# A minibinder against a Lokiarchaeota Roadblock/LAMTOR2 protein

Let's begin with the starting design, an 82-residue helical minibinder that sits with its third and fourth helices against a Roadblock/LAMTOR2 domain-containing protein from a Candidatus Lokiarchaeota archaeon.

The target sequence: MSDIKAIIEELSIDALESNTKIAAVAVISDSGTIIHQSENFDLMNQGDIILNVFKGDTSFELNNFNYTVIESSSEAIIAKSDSGMGYIIITKFQGGLLVVYAMPGADPELVLSFLKKYSPKLDNEL

The starting binder: MSKISEEQLKELFNLIKSPGIEVPIKFVRKLMNEVPEEDRKTIRYFIKEILKDPDGNEAQKKWLIKQVLEYVIQILKAQQSQ

A model of the two together, with the target as the first chain:
């Protein structure tokens, strides 16, 4: 638990320095439990939606916004808001998912590349 | 404002519960004086996009303002650790 908070704190500082435009971060378990989230991300009871994206969903609704998956692999998802209000970007690690919201104007590939540096640090920390 | 306290963060969060989005946006604009210029450009761009959306309802716009606040909070905390 404390290790997760420390990892996310380091990630958040580096995200600013890397100009990712990440505004919110969450860590979700393989069961859909919200282990950690930025206070105002408001993902409560929506963890299953995020898990289901990896099961082949091409679209989903989160916090009243519709997202379309524009890039998908076994390890990562890039989803773009249909209204142009940002991105949801997800990476897998062993034990769960690292989820971020990136604001409009973000480069989603840069964000994904950035997250791949941090998701291994979360392996088996849940 | 050189530091933001947990009490100030709680007050900020409570402002989002009030009707409308004008009061929370005014508060964000005040905090922007403490934020580096490049980050101010990012924040202004996002606020402009939120305000331009004629189809966005209040719940959607409030969620977006909360993300702006999260971003501002990250910046202010990073400044405190330096």

Binder helix 4 makes most of the contact. Its Gln60, Trp63, Gln67, Glu70 and Gln74 hydrogen-bond to the target's backbone, while its Leu64 and Tyr71 lie against largely hydrophobic surface. From helix 3, the binder's Phe46 rests on the target's Tyr101, Met103 and Pro104.

None of these binders has been made or assayed, so every structure and outcome here is a prediction. Each trial changes the best design so far, which we'll call the incumbent, and is compared with it.

## Helix 4 and the target's Asn40 loop

Trial 1 changes the binder's Gln67→Val, and it underperforms in silico by a wide margin. Glutamine hydrogen-bonds to the backbone of target Asn40 and touches Tyr101. Valine keeps only the Tyr101 contact, having no polar group to offer the loop. That missing bond is a likely cause, though contacts elsewhere shift too.

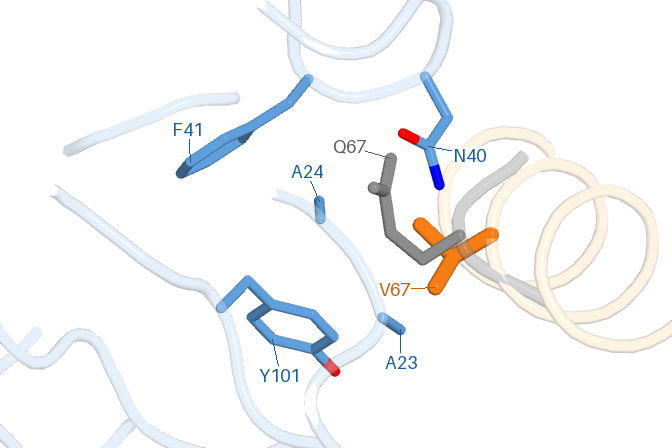
Gln67→Val near target Asn40 and Tyr101, with the old side chain gray, the new one orange and target residues blue. These views use one predicted model apiece and draw its polar contacts as dashes; only those that persist from model to model count as bonds in the text.

Trial 2 combines Leu15→Ile, Gln67→Asn and Gln74→Val, and the result underperforms in silico. Position 15 has no lasting target contact either way. Asn67 bonds to target Asn40 but loses the backbone bond, and Val74 trades a bond to the target's Ala23 backbone for contact with Ser12 and Leu16. We can't divide the cost among them.

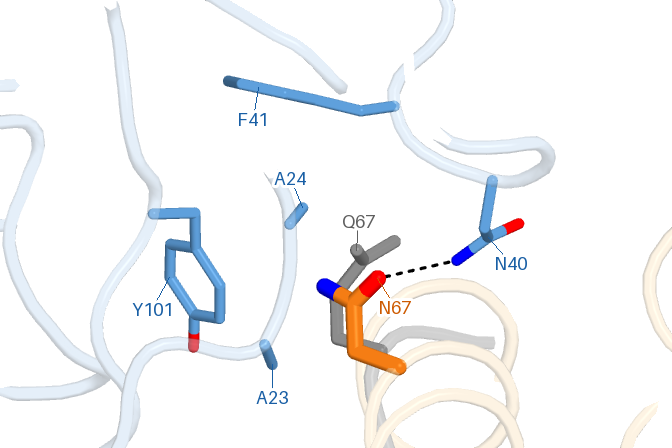
Gln67→Asn beside target Asn40, Phe41 and Tyr101.

With Glu70→Tyr, trial 3 outperforms the starting design in silico. Glutamate hydrogen-bonds to the target's Glu39 and Asn40; tyrosine gives up those bonds but still lies against Ser38 and Asn40. Meanwhile, the binder's Gln67 engages Asn40 more fully, although Gln74 loses its backbone bond. A neutral side chain may suit this acidic loop better than another negative charge. Tyr70 carries forward.

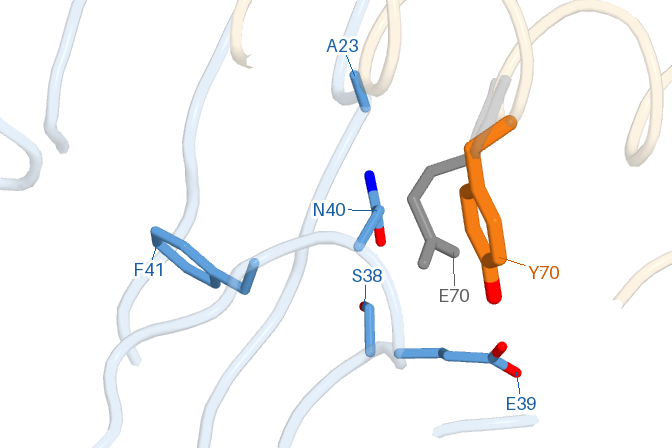
Glu70→Tyr against target Ser38, Glu39 and Asn40.

Trial 4 brings Phe13→Trp, Gln60→Met and Tyr71→Lys, and in silico it badly underperforms the incumbent. No reliable placement emerges, so we can only consider what was there before. Phe13 grazes target Glu39, Gln60 bonds to the Asn64 backbone, and Tyr71 covers a patch including Leu16, Ile22 and Met103. Losing that bond or putting a charge on that patch could each be costly.

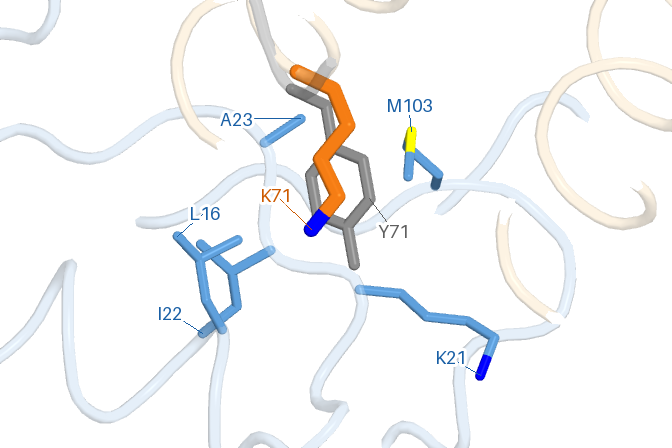
Tyr71→Lys, with the variant overlaid on the earlier pose, near target Leu16, Lys21 and Met103.

Next, trial 5 pairs Lys10→Asn with Trp63→Tyr and underperforms in silico. Position 10 stays off the target, which points toward position 63. Tyrosine gains a hydrogen bond to target Asn63, but loses tryptophan's bond to the Phe41 backbone and its contact with Tyr101. The larger indole ring seems to span this site better.

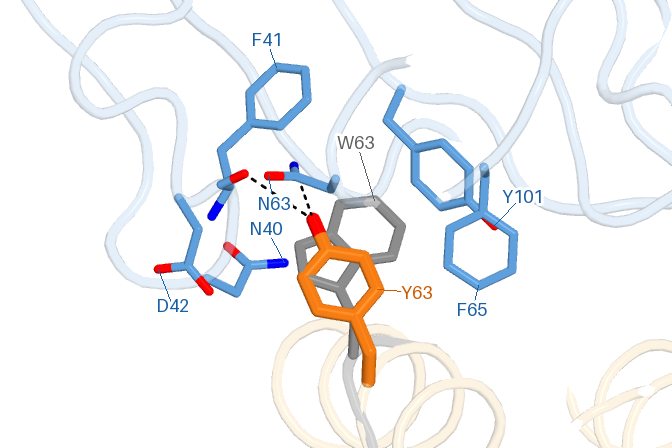
Trp63→Tyr among target Phe41, Asn63, Phe65 and Tyr101.

Gln67→Asn returns alone in trial 6, where it underperforms in silico. Asparagine still bonds to target Asn40 and touches Tyr101, but the backbone bond disappears, and new contacts elsewhere don't make up the difference. The same amide on a chain one carbon shorter apparently can't reach as glutamine does.

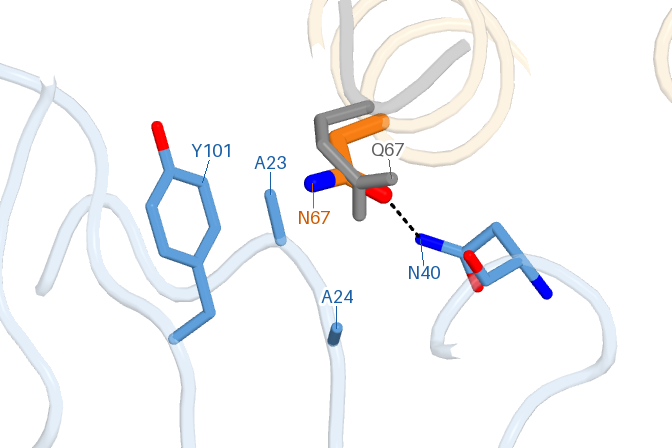
Gln67→Asn between target Asn40 and Tyr101.

In trial 7, Glu38→Asp and Tyr70→Phe together match the incumbent in silico, more or less. The shorter Asp38 drops a hydrogen bond to target Asn19, while Phe70 keeps the contacts with Ser38 and Asn40. Neither that bond nor the tyrosine hydroxyl looks essential. The incumbent stays.

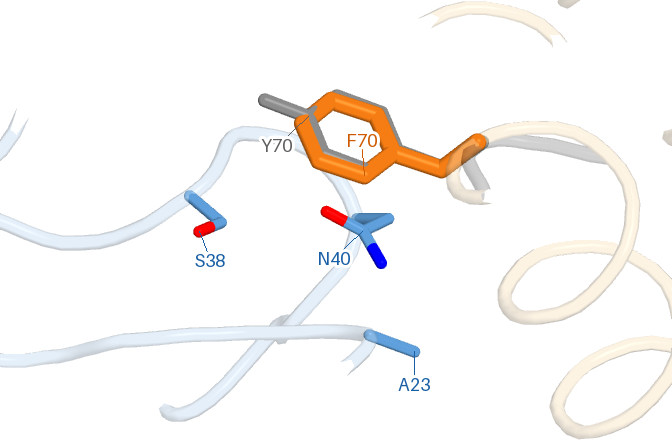
Tyr70→Phe beside target Ser38 and Asn40.

## Around the target's Phe65, Met85 and Pro104

Trial 8, Phe46→Leu with Leu64→Arg, underperforms severely in silico. The binder no longer settles into a dependable position. In the incumbent, Phe46 covers the target's Tyr101, Met103 and Pro104, and Leu64 meets Phe65 and Met85. Shrinking one hydrophobic side chain and replacing the other with a charge plausibly spoils this surface, but we can't separate the effects.

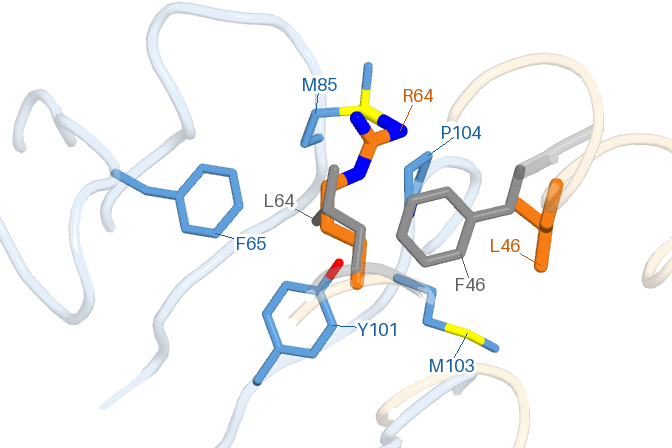
Phe46→Leu and Leu64→Arg near target Phe65, Met85, Tyr101, Met103 and Pro104.

Trial 9 makes just Gln60→Ile, and it too heavily underperforms in silico. Isoleucine still touches target Phe65 but cannot hydrogen-bond to the Asn64 backbone, and the binder's Trp63 loses its bond to Phe41 as well. As at position 67, hydrophobic contact seems a poor substitute for an amide that reaches the backbone.

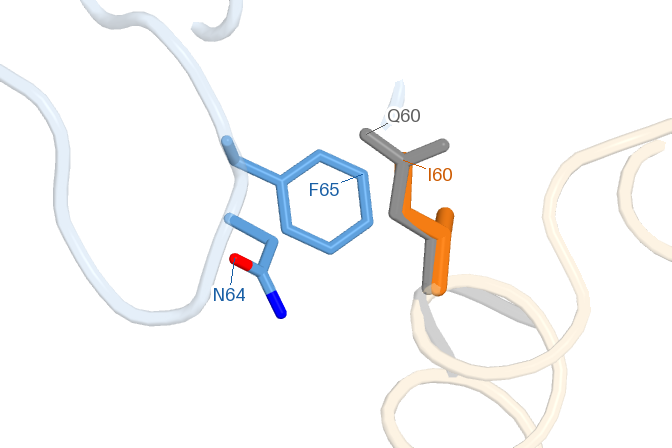
Gln60→Ile next to target Asn64 and Phe65.

Lys66→Met and Ile75→Val make up trial 10, which underperforms in silico. Their respective contacts, with target Asn40 and Leu16, both become marginal. Elsewhere, the binder's Glu49 leaves Met85 and Trp63 loses its backbone bond. The interface may be loosening, though neither change can be singled out.

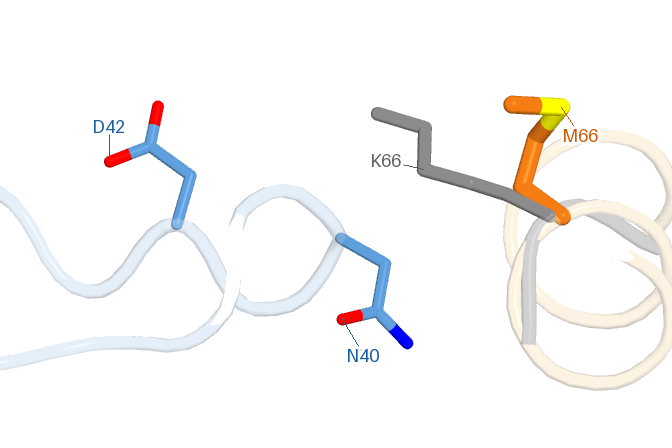
Lys66→Met near target Asn40 and Asp42.

For trial 11 we have the binder's Thr42→Asp, which runs about level with the incumbent in silico. Aspartate keeps the contact with target Lys21 and adds a salt bridge, while the binder's Glu38 lets go of Asn19. A charged pair must pay for shedding water, which may cancel its benefit. Threonine stays.

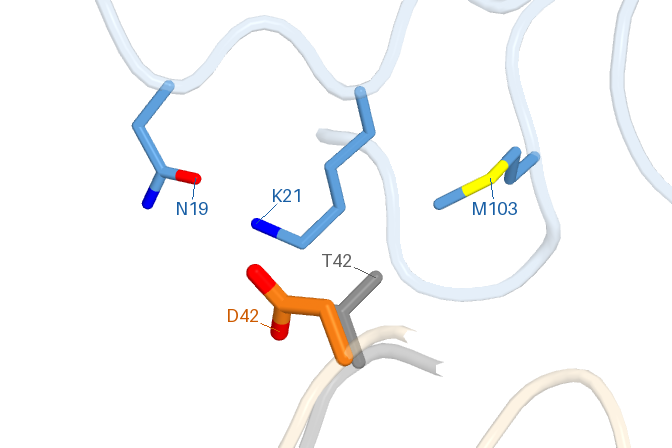
Thr42→Asp beside target Asn19 and Lys21.

Trial 12 combines Phe46→Asp and Gln60→Lys and, in silico, underperforms by a long way. There is no trustworthy pose to inspect. One change puts a charge where a ring covered target Tyr101, Met103 and Pro104, and the other removes the amide that bonded to Asn64. Either could be enough.

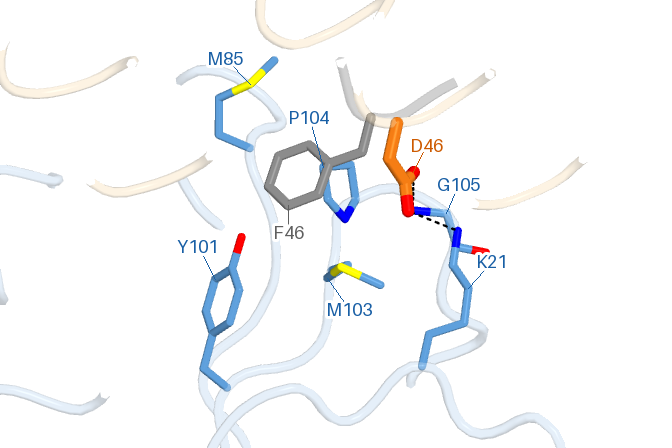
Phe46→Asp near target Tyr101, Met103 and Pro104.

Phe46→Trp, in trial 13, roughly ties with the incumbent in silico. Tryptophan keeps the target's Met103 and Pro104, exchanges Tyr101 for Lys21, and bonds to the Pro104 backbone. But the binder's neighboring Thr42 and Tyr45 lose their contacts, so the bigger ring appears to gain about what it displaces. Phenylalanine stays.

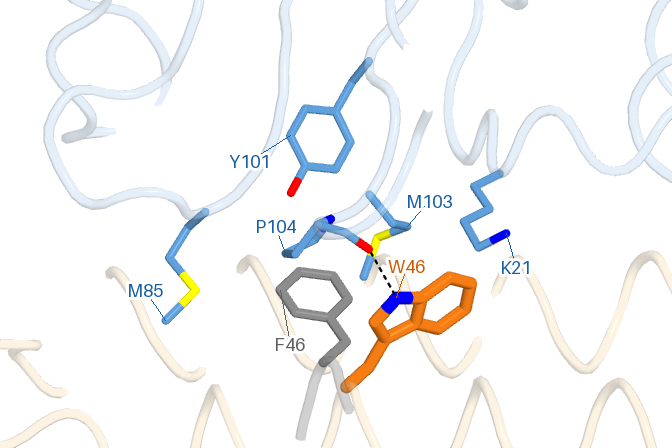
Phe46→Trp among target Lys21, Tyr101, Met103 and Pro104.

## The rim of the interface

Trial 14 introduces Asp39→Tyr and Gly56→Leu, and the pair outperforms the incumbent in silico. Neither original residue holds a steady target contact. Now Tyr39 lies against target Leu16 and bonds to its backbone, while Leu56 reaches Phe65 and Met85. Extending onto hydrophobic surface at both ends probably helps, though we can't say which end matters more. Both changes carry forward.

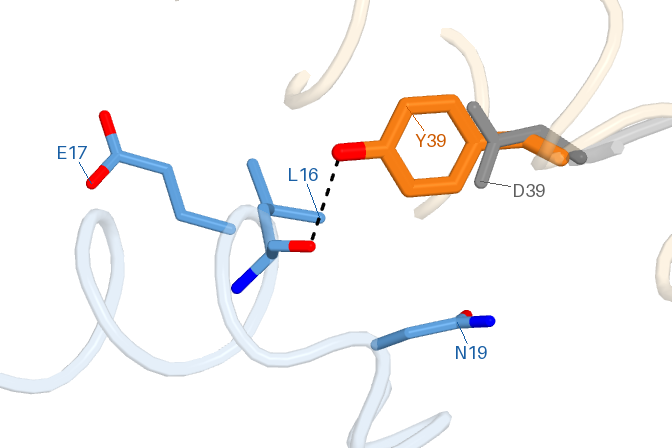
Asp39→Tyr by target Leu16, Glu17 and Asn19.

In trial 15, Met1→Asp, Tyr45→Asp and Tyr70→Met leave performance in silico about unchanged. Position 1 is off the target before and after. Asp45 gives up target Pro104, and Met70 keeps Asn40 but not Ser38, while the binder's Trp63 gains contacts. Position 70 may therefore not require a ring. None of these changes is kept.

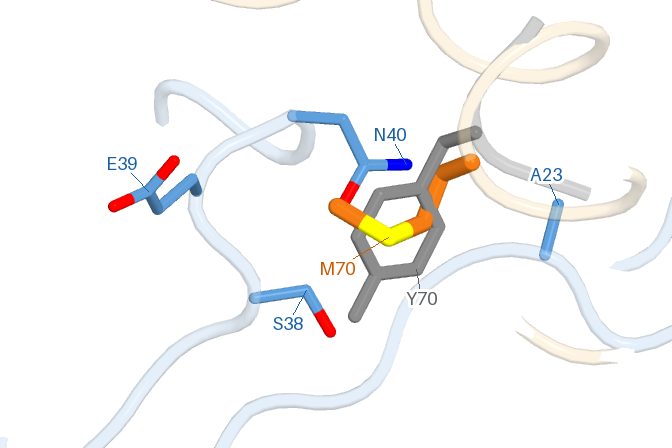
Tyr70→Met near target Ser38, Glu39 and Asn40.

Trial 16 makes Phe13→Thr, Lys66→Phe and Ile75→Ala, and in silico it outperforms the incumbent. Thr13 withdraws from target Glu39 and Asn40. Phe66 stays on Asn40 but forfeits lysine's salt bridge to target Asp42, and position 75 still only brushes Leu16. Those local contacts don't explain the gain. However, the binder's Met1 now settles against target Ser12 and Ala23, perhaps because the smaller side chains make room. All three changes carry forward.

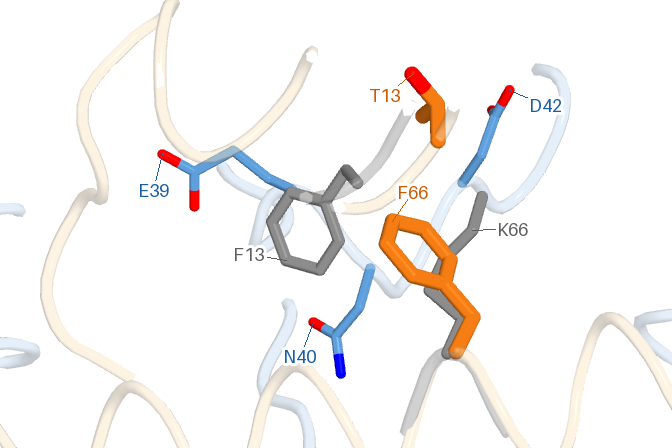
Lys66→Phe and Phe13→Thr around target Glu39, Asn40 and Asp42.

With Ile4→Val and Glu49→Lys, trial 17 underperforms in silico. Val4 loses isoleucine's contact and backbone hydrogen bond with target Glu39, and the binder's Met1 comes away too. Lys49 touches more of the target than glutamate did, adding Gly84 and Pro104 to Met85. Release of the N-terminus may outweigh that, although the charge reversal could also contribute.

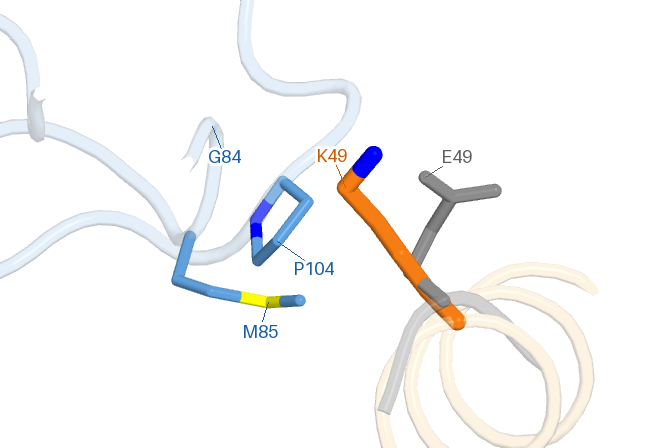
Glu49→Lys beside target Gly84, Met85 and Pro104.

## The interface as a whole

The best design, then, comes from trial 16 and carries Phe13→Thr, Asp39→Tyr, Gly56→Leu, Lys66→Phe, Glu70→Tyr and Ile75→Ala. It far outperforms the start in silico, and its interface is predicted with confidence.

Its sequence: MSKISEEQLKELTNLIKSPGIEVPIKFVRKLMNEVPEEYRKTIRYFIKEILKDPDLNEAQKKWLIFQVLYYVIQALKAQQSQ

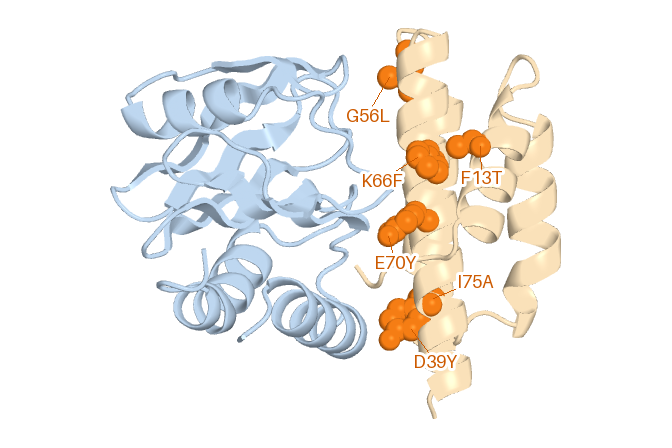
The final complex, with the target pale blue, the binder pale orange and side chains that differ from the start as orange spheres.

So what does this target want? The predictions most clearly favor glutamine at binder positions 60 and 67, with the length and polarity to bond to the backbone of target Asn64 and Asn40. Between them, they favor tryptophan at 63, reaching target Phe41, Phe65 and Tyr101.

They also favor hydrophobic cover: an aromatic ring at binder position 46 over target Met103 and Pro104, Leu64 on Phe65 and Met85, and Tyr71 on Leu16 and Met103. The evidence for the last two comes only from combined changes. At binder position 70, beside the target's Asn40 loop, a sizeable neutral side chain is preferred to glutamate.

At the rim, the models favor the binder's Tyr39 and Leu56 as a pair, and Thr13, Phe66 and Ala75 as a set, with the N-terminus resting on the target. They argue against shortening Gln67, swapping either glutamine for a branched hydrophobic residue, or putting charges on the hydrophobic patches. And an added salt bridge or hydrogen bond is not, by itself, a reason to expect tighter binding.